# An antibody Fv against a helix-turn-helix regulator

The target is a helix-turn-helix transcriptional regulator from *Hyphobacterium*, or possibly one domain of it. The site centers on an acid-rich helix running from Val46 to Gln58, together with Arg45, Glu34, Phe36, Tyr15 and the N-terminal loop.

Target sequence: MTPDFLLTPKQAARYLNLAEISLAKWRVDGTGPEYFKLGRAVRYRVDSLDAWLEERLQRSTSETRPANR

Starting Fv: VH: EVQLVESGGGLVKPGGSLKLSCAASGFNVSDYAMSWVRQSPEKRLEWVATIYIVNNLAYYPDSVKGRFTISRDNAKNTLYLQMSSLRSDDTAIYYCTRMGANGRLPGYWGQGTILTVSS VL: DIVVTQSPKFMSTSAGDRVSITCKARQDIRDYLNWYQQKPGQSPKLLIYRASTRETGVPDRFTGSGSGTDFTLTISSVQSEDVADYFCQQHVTAVRTFGAGTKLELK

Predicted starting complex, target first:
Amino acid sequence: MTPDFLLTPKQAARYLNLAEISLAKWRVDGTGPEYFKLGRAVRYRVDSLDAWLEERLQRSTSETRPANR
Amino acid sequence: EVQLVESGGGLVKPGGSLKLSCAASGFNVSDYAMSWVRQSPEKRLEWVATIYIVNNLAYYPDSVKGRFTISRDNAKNTLYLQMSSLRSDDTAIYYCTRMGANGRLPGYWGQGTILTVSS
Amino acid sequence: DIVVTQSPKFMSTSAGDRVSITCKARQDIRDYLNWYQQKPGQSPKLLIYRASTRETGVPDRFTGSGSGTDFTLTISSVQSEDVADYFCQQHVTAVRTFGAGTKLELK
């Protein structure tokens, strides 16, 4: 079965292993992963979720890692 | 410095199998989405696999789905492409790529490894 | 799969000329379009992402424009080092597709 690429907030929370309320708060605050709307529905692309994770993983690393390029 | 070095290409008969490797340095393969892209002798580019950060979520086009498997070994910092049921139209240069931020594919490319599928 | 159609297939121009390459998507891909350059004997390199953003180190003579279905890569003053194949590529969905390429040569 091919997994969905355009994720609902519930699916995105599951993908990130986070609470759905965290994503909702970040949408209000203007922070968090990039999202867009299809009508009234909020959607997250897997690419956008990974980009957000990538940035946060680089920030949490204490080694002499390269800046995200 | 980000570097990607592909290896494992060669000559294989139709129906055969081969596993390509991509040794990464300058970053951890676990921290980025990674892809394989191939270029035919006619210079056509075709994306063949992506693996994402979480749970090794992977995507393939119909042309290779069921025959190719992308994977990575985080301890060896290496990306793989396991290929089976090879056909002559799988003949190509295979490039390993690291996706950049915002899903731009591919952000960084290796030099490529050549697969030839011929009887 | 979302087909992207690239034109022209082949272009011969003079140094200093302004040239444009077009990429048309069969359906709306918003701004999820990349442009790549491949010089002879080299692997492809990203020039433009998200339709109009230059990758680090790409000279400002390369400009990407468009959204939706119609996209253009413009080289404002072609230089000898710009002789290459150019490819567009969409990634609005998981299934990524490339244009067939444009070969740019100097007269």
């Amino acid at each position: 079965m091919t997994p969905d690429f355009l994720l609902t907030p519930k699916q995105a929370a599951r993908y990130l292993n986070l609470a759905e309320i965290s994503l909702a708060k970040w949408r209000v605050d203007g922070t968090g992963p990039e999202y867009f709307k299809l009508g009234r529905a909020v959607r997250y692309r897997v690419d956008s979720l990974d980009a957000w994770l990538e940035e946060r993983l680089q920030r949490s690393t204490s080694e002499t890692r390269p800046a995200n390029r | 410095e980000v570097q990607l070095v592909e290896s494992g290409g060669g000559l294989v008969k139709p129906g055969g199998s081969l596993k390509l490797s991509c040794a990464a340095s300058g970053f951890n393969v676990s921290d980025y989405a990674m892809s394989w892209v191939r270029q035919s002798p006619e210079k056509r580019l075709e994306w063949v696999a992506t693996i994402y950060i979480v749970n090794n979520l992977a995507y393939y086009p119909d042309s290779v789905k069921g025959r190719f498997t992308i994977s990575r070994d985080n301890a060896k910092n290496t990306l793989y492409l396991q290929m089976s049921s090879l056909r002559s139209d799988d003949t190509a240069i295979y490039y390993c790529t690291r996706m950049g931020a915002n899903g731009r594919l591919p952000g960084y490319w290796g030099q490529g490894t050549i697969l030839t599928v011929s009887s | 799969d979302i087909v992207v159609t690239q034109s022209p297939k082949f272009m011969s121009t003079s140094a200093g000329d302004r040239v444009s390459i077009t990429c048309k998507a069969r359906q709306d891909i918003r701004d999820y379009l990349n442009w790549y350059q491949q010089k002879p004997g080299q692997s492809p390199k990203l020039l433009i992402y998200r339709a109009s953003t230059r990758e680090t180190g790409v000279p400002d003579r390369f400009t990407g424009s468009g959204s939706g279905t119609d996209f253009t890569l413009t080289i404002s003053s072609v230089q000898s080092e710009d002789v290459a194949d150019y490819f567009c590529q969409q990634h609005v969905t998981a299934v990524r597709t490339f244009g067939a390429g444009t070969k740019l040569e100097l007269k």

Binder residues are labeled VH or VL and numbered sequentially along each chain, not by an antibody numbering scheme. All structures and binding effects described here are inferred by computation, not observed in experiments. Each design modifies the current lead, initially the starting Fv, and is compared with it.

## The helix and its flanks

The first design combines VH Asp31→Ile, Tyr32→Phe and Ala101→Ile, and its predicted effect on binding is an improvement. In CDR-H1, Ile31 lies against target Leu57 as the aspartate did, plausibly a better match for a nonpolar neighbor. Phe32 stays against target Glu54 but loses the tyrosine's contact and hydrogen bond with Gln58. Ile101, in CDR-H3, only grazes Glu54. The pose also shifts, and no single substitution can be credited. This design becomes the current lead.

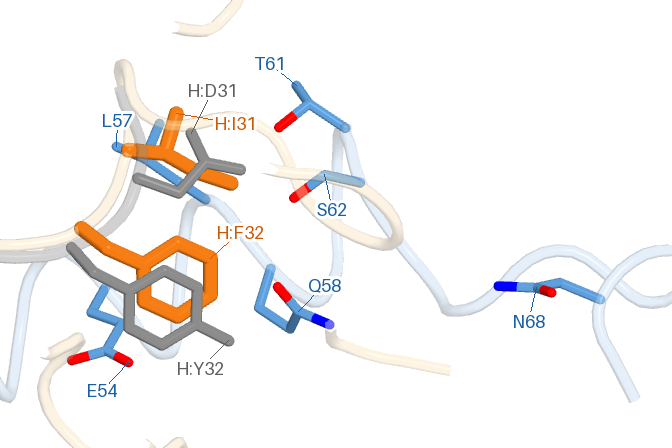
VH Asp31→Ile and Tyr32→Phe near target Glu54, Leu57 and Gln58, with old side chains gray, new ones orange and target residues blue. These views use one predicted model apiece and draw its polar contacts as dashes; a bond that most other predictions lack is treated as absent in the text.

Relative to the current lead, VH Gly26→Asn and Tyr52→Asn with VL Arg30→Phe weaken the predicted association. The variant cannot be placed reliably on the target. Gly26 had no steady contact, and Arg30 rested on target Phe36. Tyr52, in CDR-H2, covered target Val46, Asp47 and Asp50 and hydrogen-bonded to Asp47, so losing its ring is a plausible cause. The lead is unchanged.

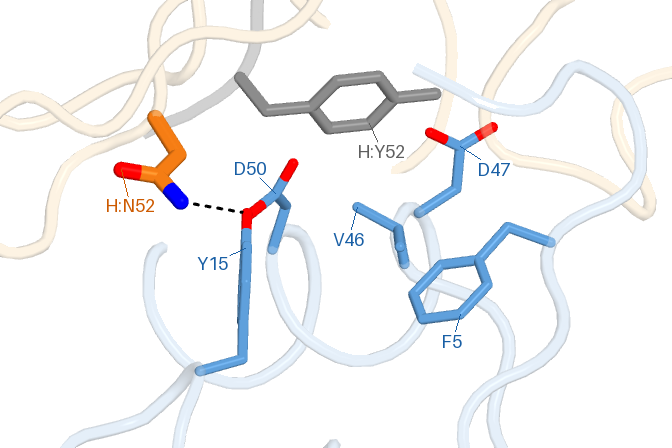
VH Tyr52→Asn near target Val46, Asp47 and Asp50.

The VL Tyr32→Arg variant looks, in the model, like a far worse binder than the current lead. This CDR-L1 tyrosine hydrogen-bonds to target Glu34 and lies against Phe36 and Arg45, whereas the variant finds no dependable pose. Arginine could in principle pair with Glu34, but it removes the ring and probably brings a positive charge too near Arg45. Tyrosine stays.

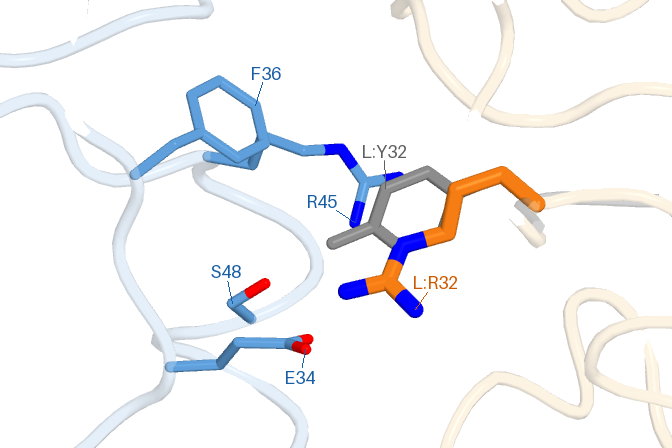
VL Tyr32→Arg laid onto the earlier pose, near target Glu34, Phe36 and Arg45.

The binder with VH Gly26→Asp and Asn102→Ser is predicted to outbind the current lead. Position 26 remains without steady contact, but Ser102 settles against target Ala51, where asparagine made no lasting contact. VH Ile101 now packs against target Asp50 and Ala51, and the VH Val54 backbone gains a hydrogen bond to target Tyr15. The smaller serine may let CDR-H3 sit closer, although its contribution is not isolated. Both substitutions are carried forward.

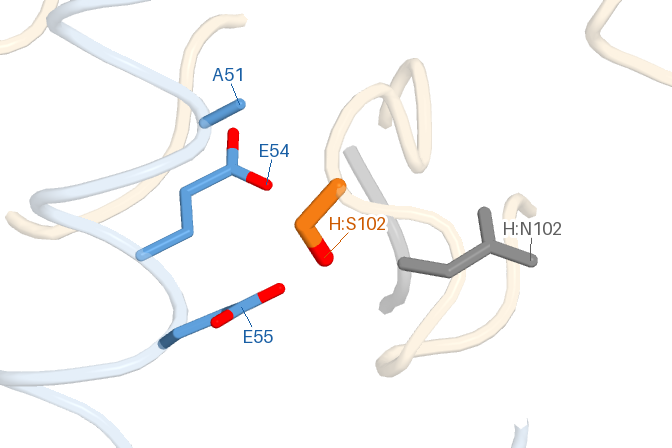
VH Asn102→Ser near target Ala51, Glu54 and Glu55.

With VH Tyr52→Thr and VL Tyr32→Arg, predicted binding strength is far lower than for the current lead, and the pose is uncertain. One tyrosine had hydrogen-bonded to target Asp47, the other to Glu34, and both supplied broad packing surfaces. Because the VL substitution was already damaging alone, this design says little about threonine. Neither is retained.

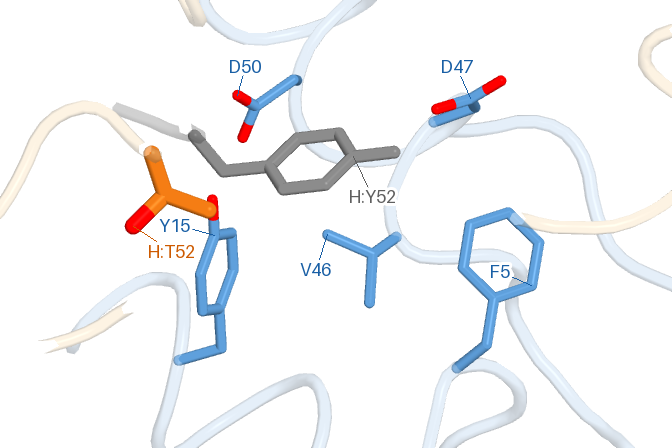
VH Tyr52→Thr laid onto the earlier pose, near target Val46, Asp47 and Asp50.

## The N-terminal loop and the Arg45–Asp47 patch

The computed effect of VH Tyr59→Arg with Pro106→Asp, judged against the current lead, is a large reduction in binding. Tyr59 lies along target Thr2 through Phe5 and hydrogen-bonds to that loop's backbone; the variant has no reliable placement. Flexible arginine may be a poor replacement for the flat ring. Pro106 makes no steady contact, but replacing it could alter the shape of CDR-H3. The lead stands.

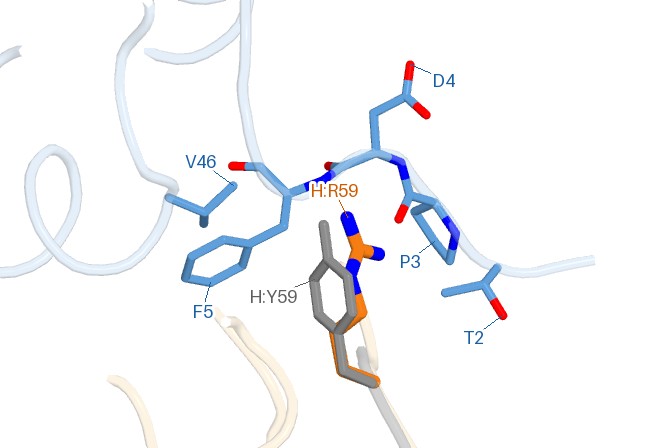
VH Tyr59→Arg laid onto the earlier pose, beside target Thr2, Pro3, Asp4 and Phe5.

Together, VH Leu105→Ile, VL His91→Asp and VL Arg96→Gln greatly weaken the modeled association, leaving no trustworthy pose. Leu105 had packed against target Glu54 and Gln58. In CDR-L3, the His91 backbone had hydrogen-bonded to target Arg45, and Arg96 had formed a salt bridge with Asp47. Removing that positive charge while adding a negative one probably suits this acidic spot poorly. All three are discarded.

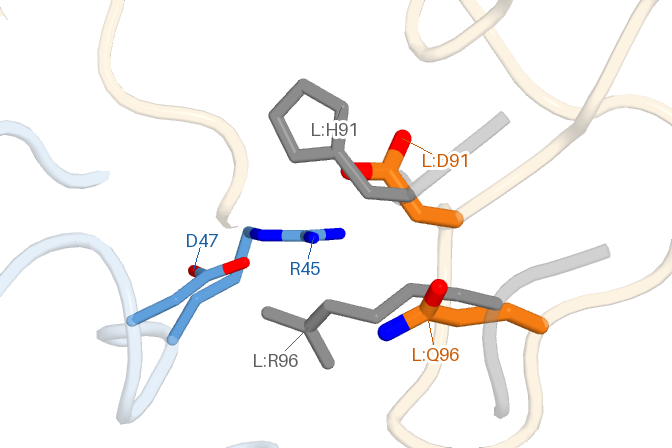
VL His91→Asp and Arg96→Gln near target Arg45 and Asp47.

The VH Tyr59→Thr, Gly103→Ala variant is expected to be a much worse binder than the current lead. Threonine loses the tyrosine's hold on the N-terminal loop, presumably because it is too short, and position 103 has no steady contact before or after. The pose shifts, separating VH Ile101 from target Asp50 and VH Leu105 from target Gln58. The lead is kept.

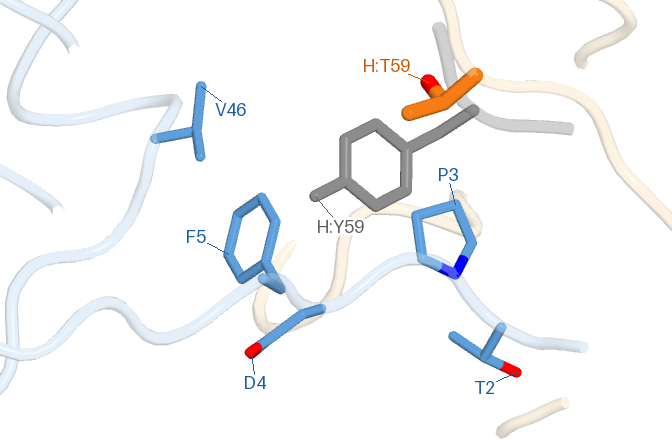
VH Tyr59→Thr beside target Thr2, Pro3, Asp4 and Phe5.

## Heavy-chain loops along the helix

The binder with VH Phe32→Tyr and Val54→Gly underperforms the current lead in the prediction. Tyr32 keeps its contact with target Glu54 and recovers the hydrogen bond to Gln58. Gly54 preserves the backbone hydrogen bond to target Tyr15 but has no side chain to pack against it. The lost packing, or glycine's flexibility, may outweigh the restored bond. Phe32 and Val54 remain.

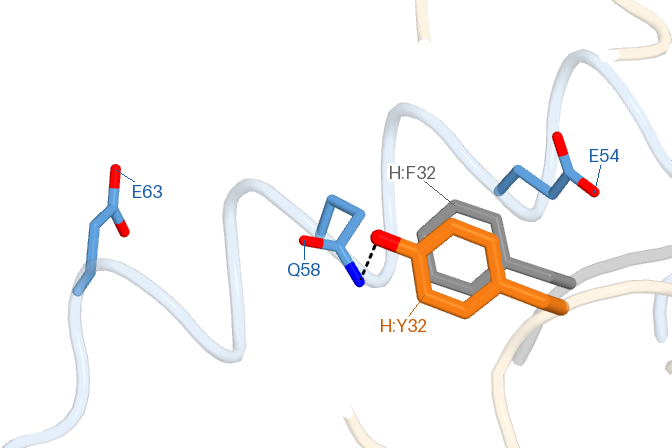
VH Phe32→Tyr near target Glu54 and Gln58.

Predicted binding strength for VH Gly100→Lys is higher than for the current lead. Neither residue touches the target steadily, so direct contacts do not explain the gain. Nearby, VH Ser102 trades its packing on target Ala51 for a hydrogen bond to Arg45, and VH Leu105 takes over from VH Arg104 in packing against target Glu55. Lysine may reshape CDR-H3 or complement the acidic helix from a distance. This design becomes the current lead.

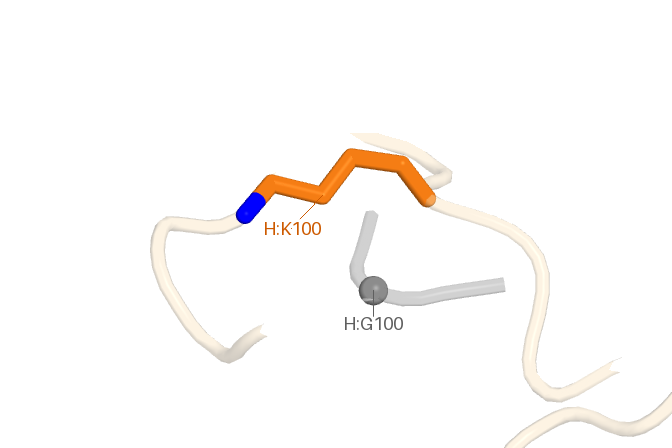
VH Gly100→Lys, with the old binder laid onto the new pose and no target residue close enough to be drawn.

The predicted effect of VH Ile53→Arg is a reduction in binding. Arginine retains the backbone hydrogen bond to target Asp50 and the contact with Leu53, but no longer packs against Asp50 or Leu57. Hydrogen bonds from VH Ala33 to target Glu54 and from VH Ser102 to target Arg45 also disappear. Despite the surrounding acids, this leucine-lined spot seems to prefer a branched, nonpolar side chain. Isoleucine stays.

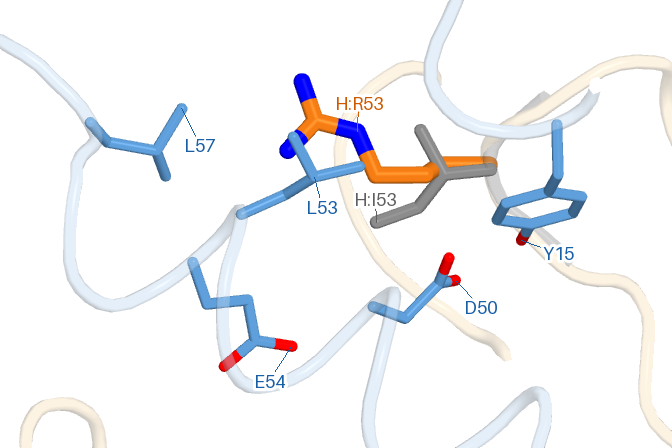
VH Ile53→Arg near target Asp50, Leu53 and Leu57.

## The rim and core of the interface

Relative to the current lead, VH Arg104→Lys with VL Thr93→Ser leaves the predicted association about the same. Arg104 forms a salt bridge and a backbone hydrogen bond with target Glu55, which lysine only brushes. Ser93, like threonine, just skims target Phe5. The salt bridge may be worth little, as is common for exposed charge pairs. Neither substitution is adopted.

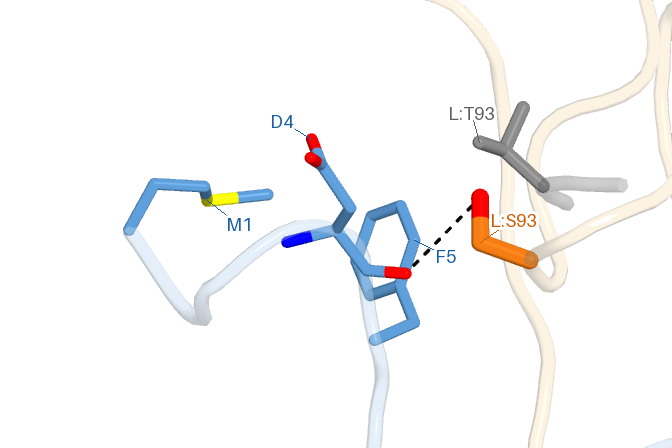
VL Thr93→Ser near target Met1, Asp4 and Phe5.

In the model, VL Thr93→Gln looks like neither a better nor a worse binder than the current lead. The longer side chain still makes only glancing contact with target Phe5, suggesting a peripheral position that tolerates different polar residues. Threonine is kept.

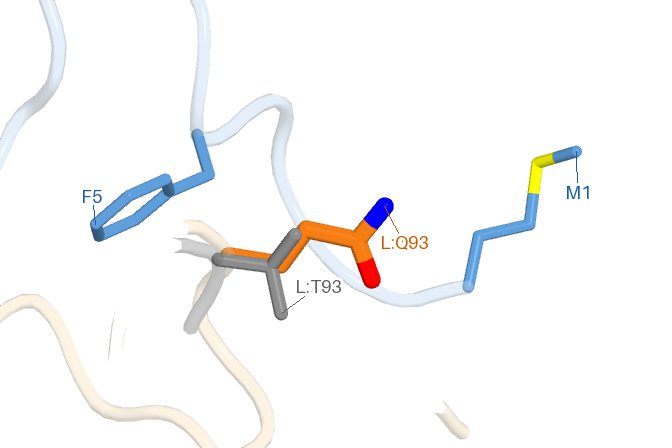
VL Thr93→Gln near target Met1 and Phe5.

The binder with VH Tyr59→Phe and VL His91→Ala is predicted to fall far short of the current lead. Phe59 still meets target Phe5 but loses Thr2, Pro3 and, lacking a hydroxyl, the hydrogen bond to the Asp4 backbone. Ala91 keeps the backbone bond to target Arg45 but loses histidine's hydrogen bond to Asp47. VL Arg96 also ends up near the like-charged target Arg45. Either substitution could be responsible, and neither is carried forward.

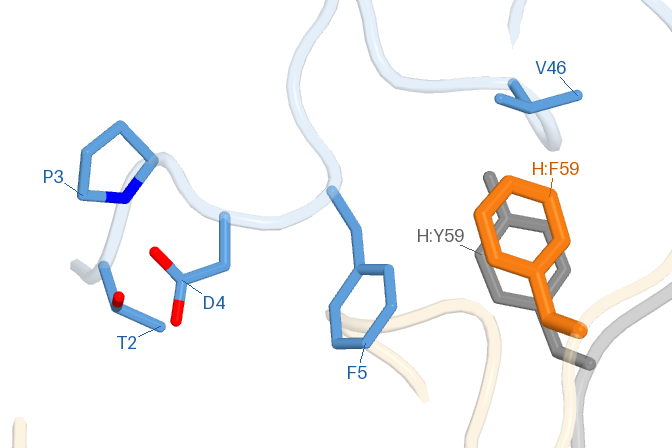
VH Tyr59→Phe beside target Thr2, Pro3, Asp4 and Phe5.

Computed binding strength for VH Ala33→Pro is lower than for the current lead. The Ala33 backbone hydrogen-bonds to target Glu54, while proline packs against Asp50 instead. Proline has no amide hydrogen to donate, which probably explains the lost bond. VH Ser102 also leaves target Arg45 for Ala51 and Glu55. Alanine remains.

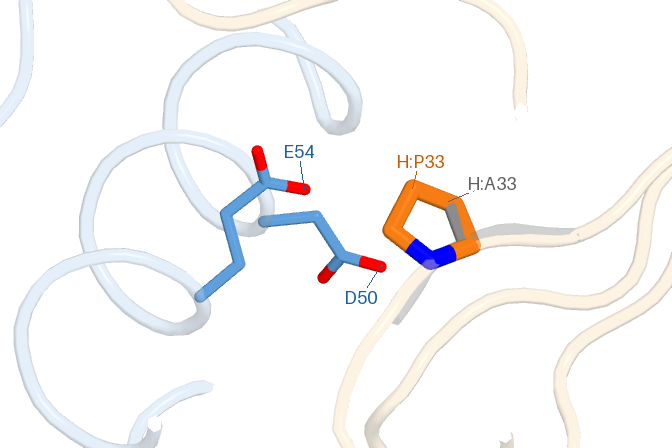
VH Ala33→Pro near target Asp50 and Glu54.

## What the target favors

The best design carries VH Gly26→Asp, Asp31→Ile, Tyr32→Phe, Gly100→Lys, Ala101→Ile and Asn102→Ser, with VL unchanged. It is predicted to bind far better than the starting Fv, although confidence in its modeled interface is only moderate.

Best design: VH: EVQLVESGGGLVKPGGSLKLSCAASDFNVSIFAMSWVRQSPEKRLEWVATIYIVNNLAYYPDSVKGRFTISRDNAKNTLYLQMSSLRSDDTAIYYCTRMKISGRLPGYWGQGTILTVSS VL: DIVVTQSPKFMSTSAGDRVSITCKARQDIRDYLNWYQQKPGQSPKLLIYRASTRETGVPDRFTGSGSGTDFTLTISSVQSEDVADYFCQQHVTAVRTFGAGTKLELK

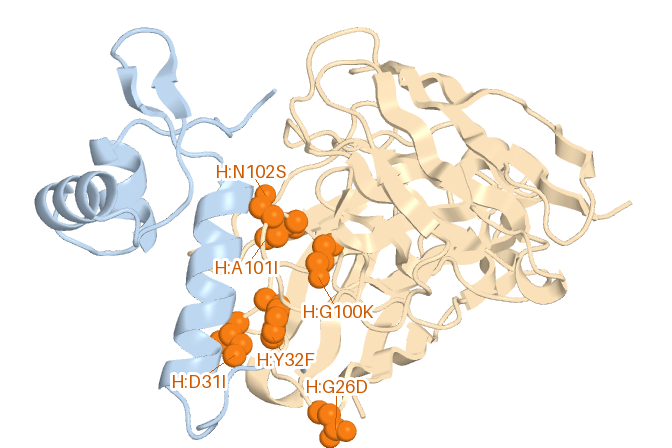
The whole final complex, with the target pale blue, the binder pale orange and side chains that differ from the start as orange spheres.

Along the helix, the predictions favor nonpolar packing: VH Ile53 against target Leu53 and Leu57, supported by VH Ile31, Phe32 and Ile101, with VH Val54 against target Tyr15. They also favor a free backbone amide at VH 33, lysine at VH 100 and, tentatively, a small polar residue at VH 102.

Elsewhere they favor tyrosines that both pack and hydrogen-bond: VL Tyr32 at target Glu34 and Arg45, VH Tyr52 at Asp47, and VH Tyr59 along the N-terminal loop. VL His91 and Arg96 supply complementary partners for target Asp47. Among these positions, only VL 32 is tested alone, so the others are less certain. VL 93 and VH 104 appear more forgiving.

The predictions argue against arginine at VH 53 or VL 32, proline at VH 33, and combinations that remove these tyrosines or the partners of Asp47. Even on this acidic site, added positive charge is disfavored where it replaces a well-packed side chain.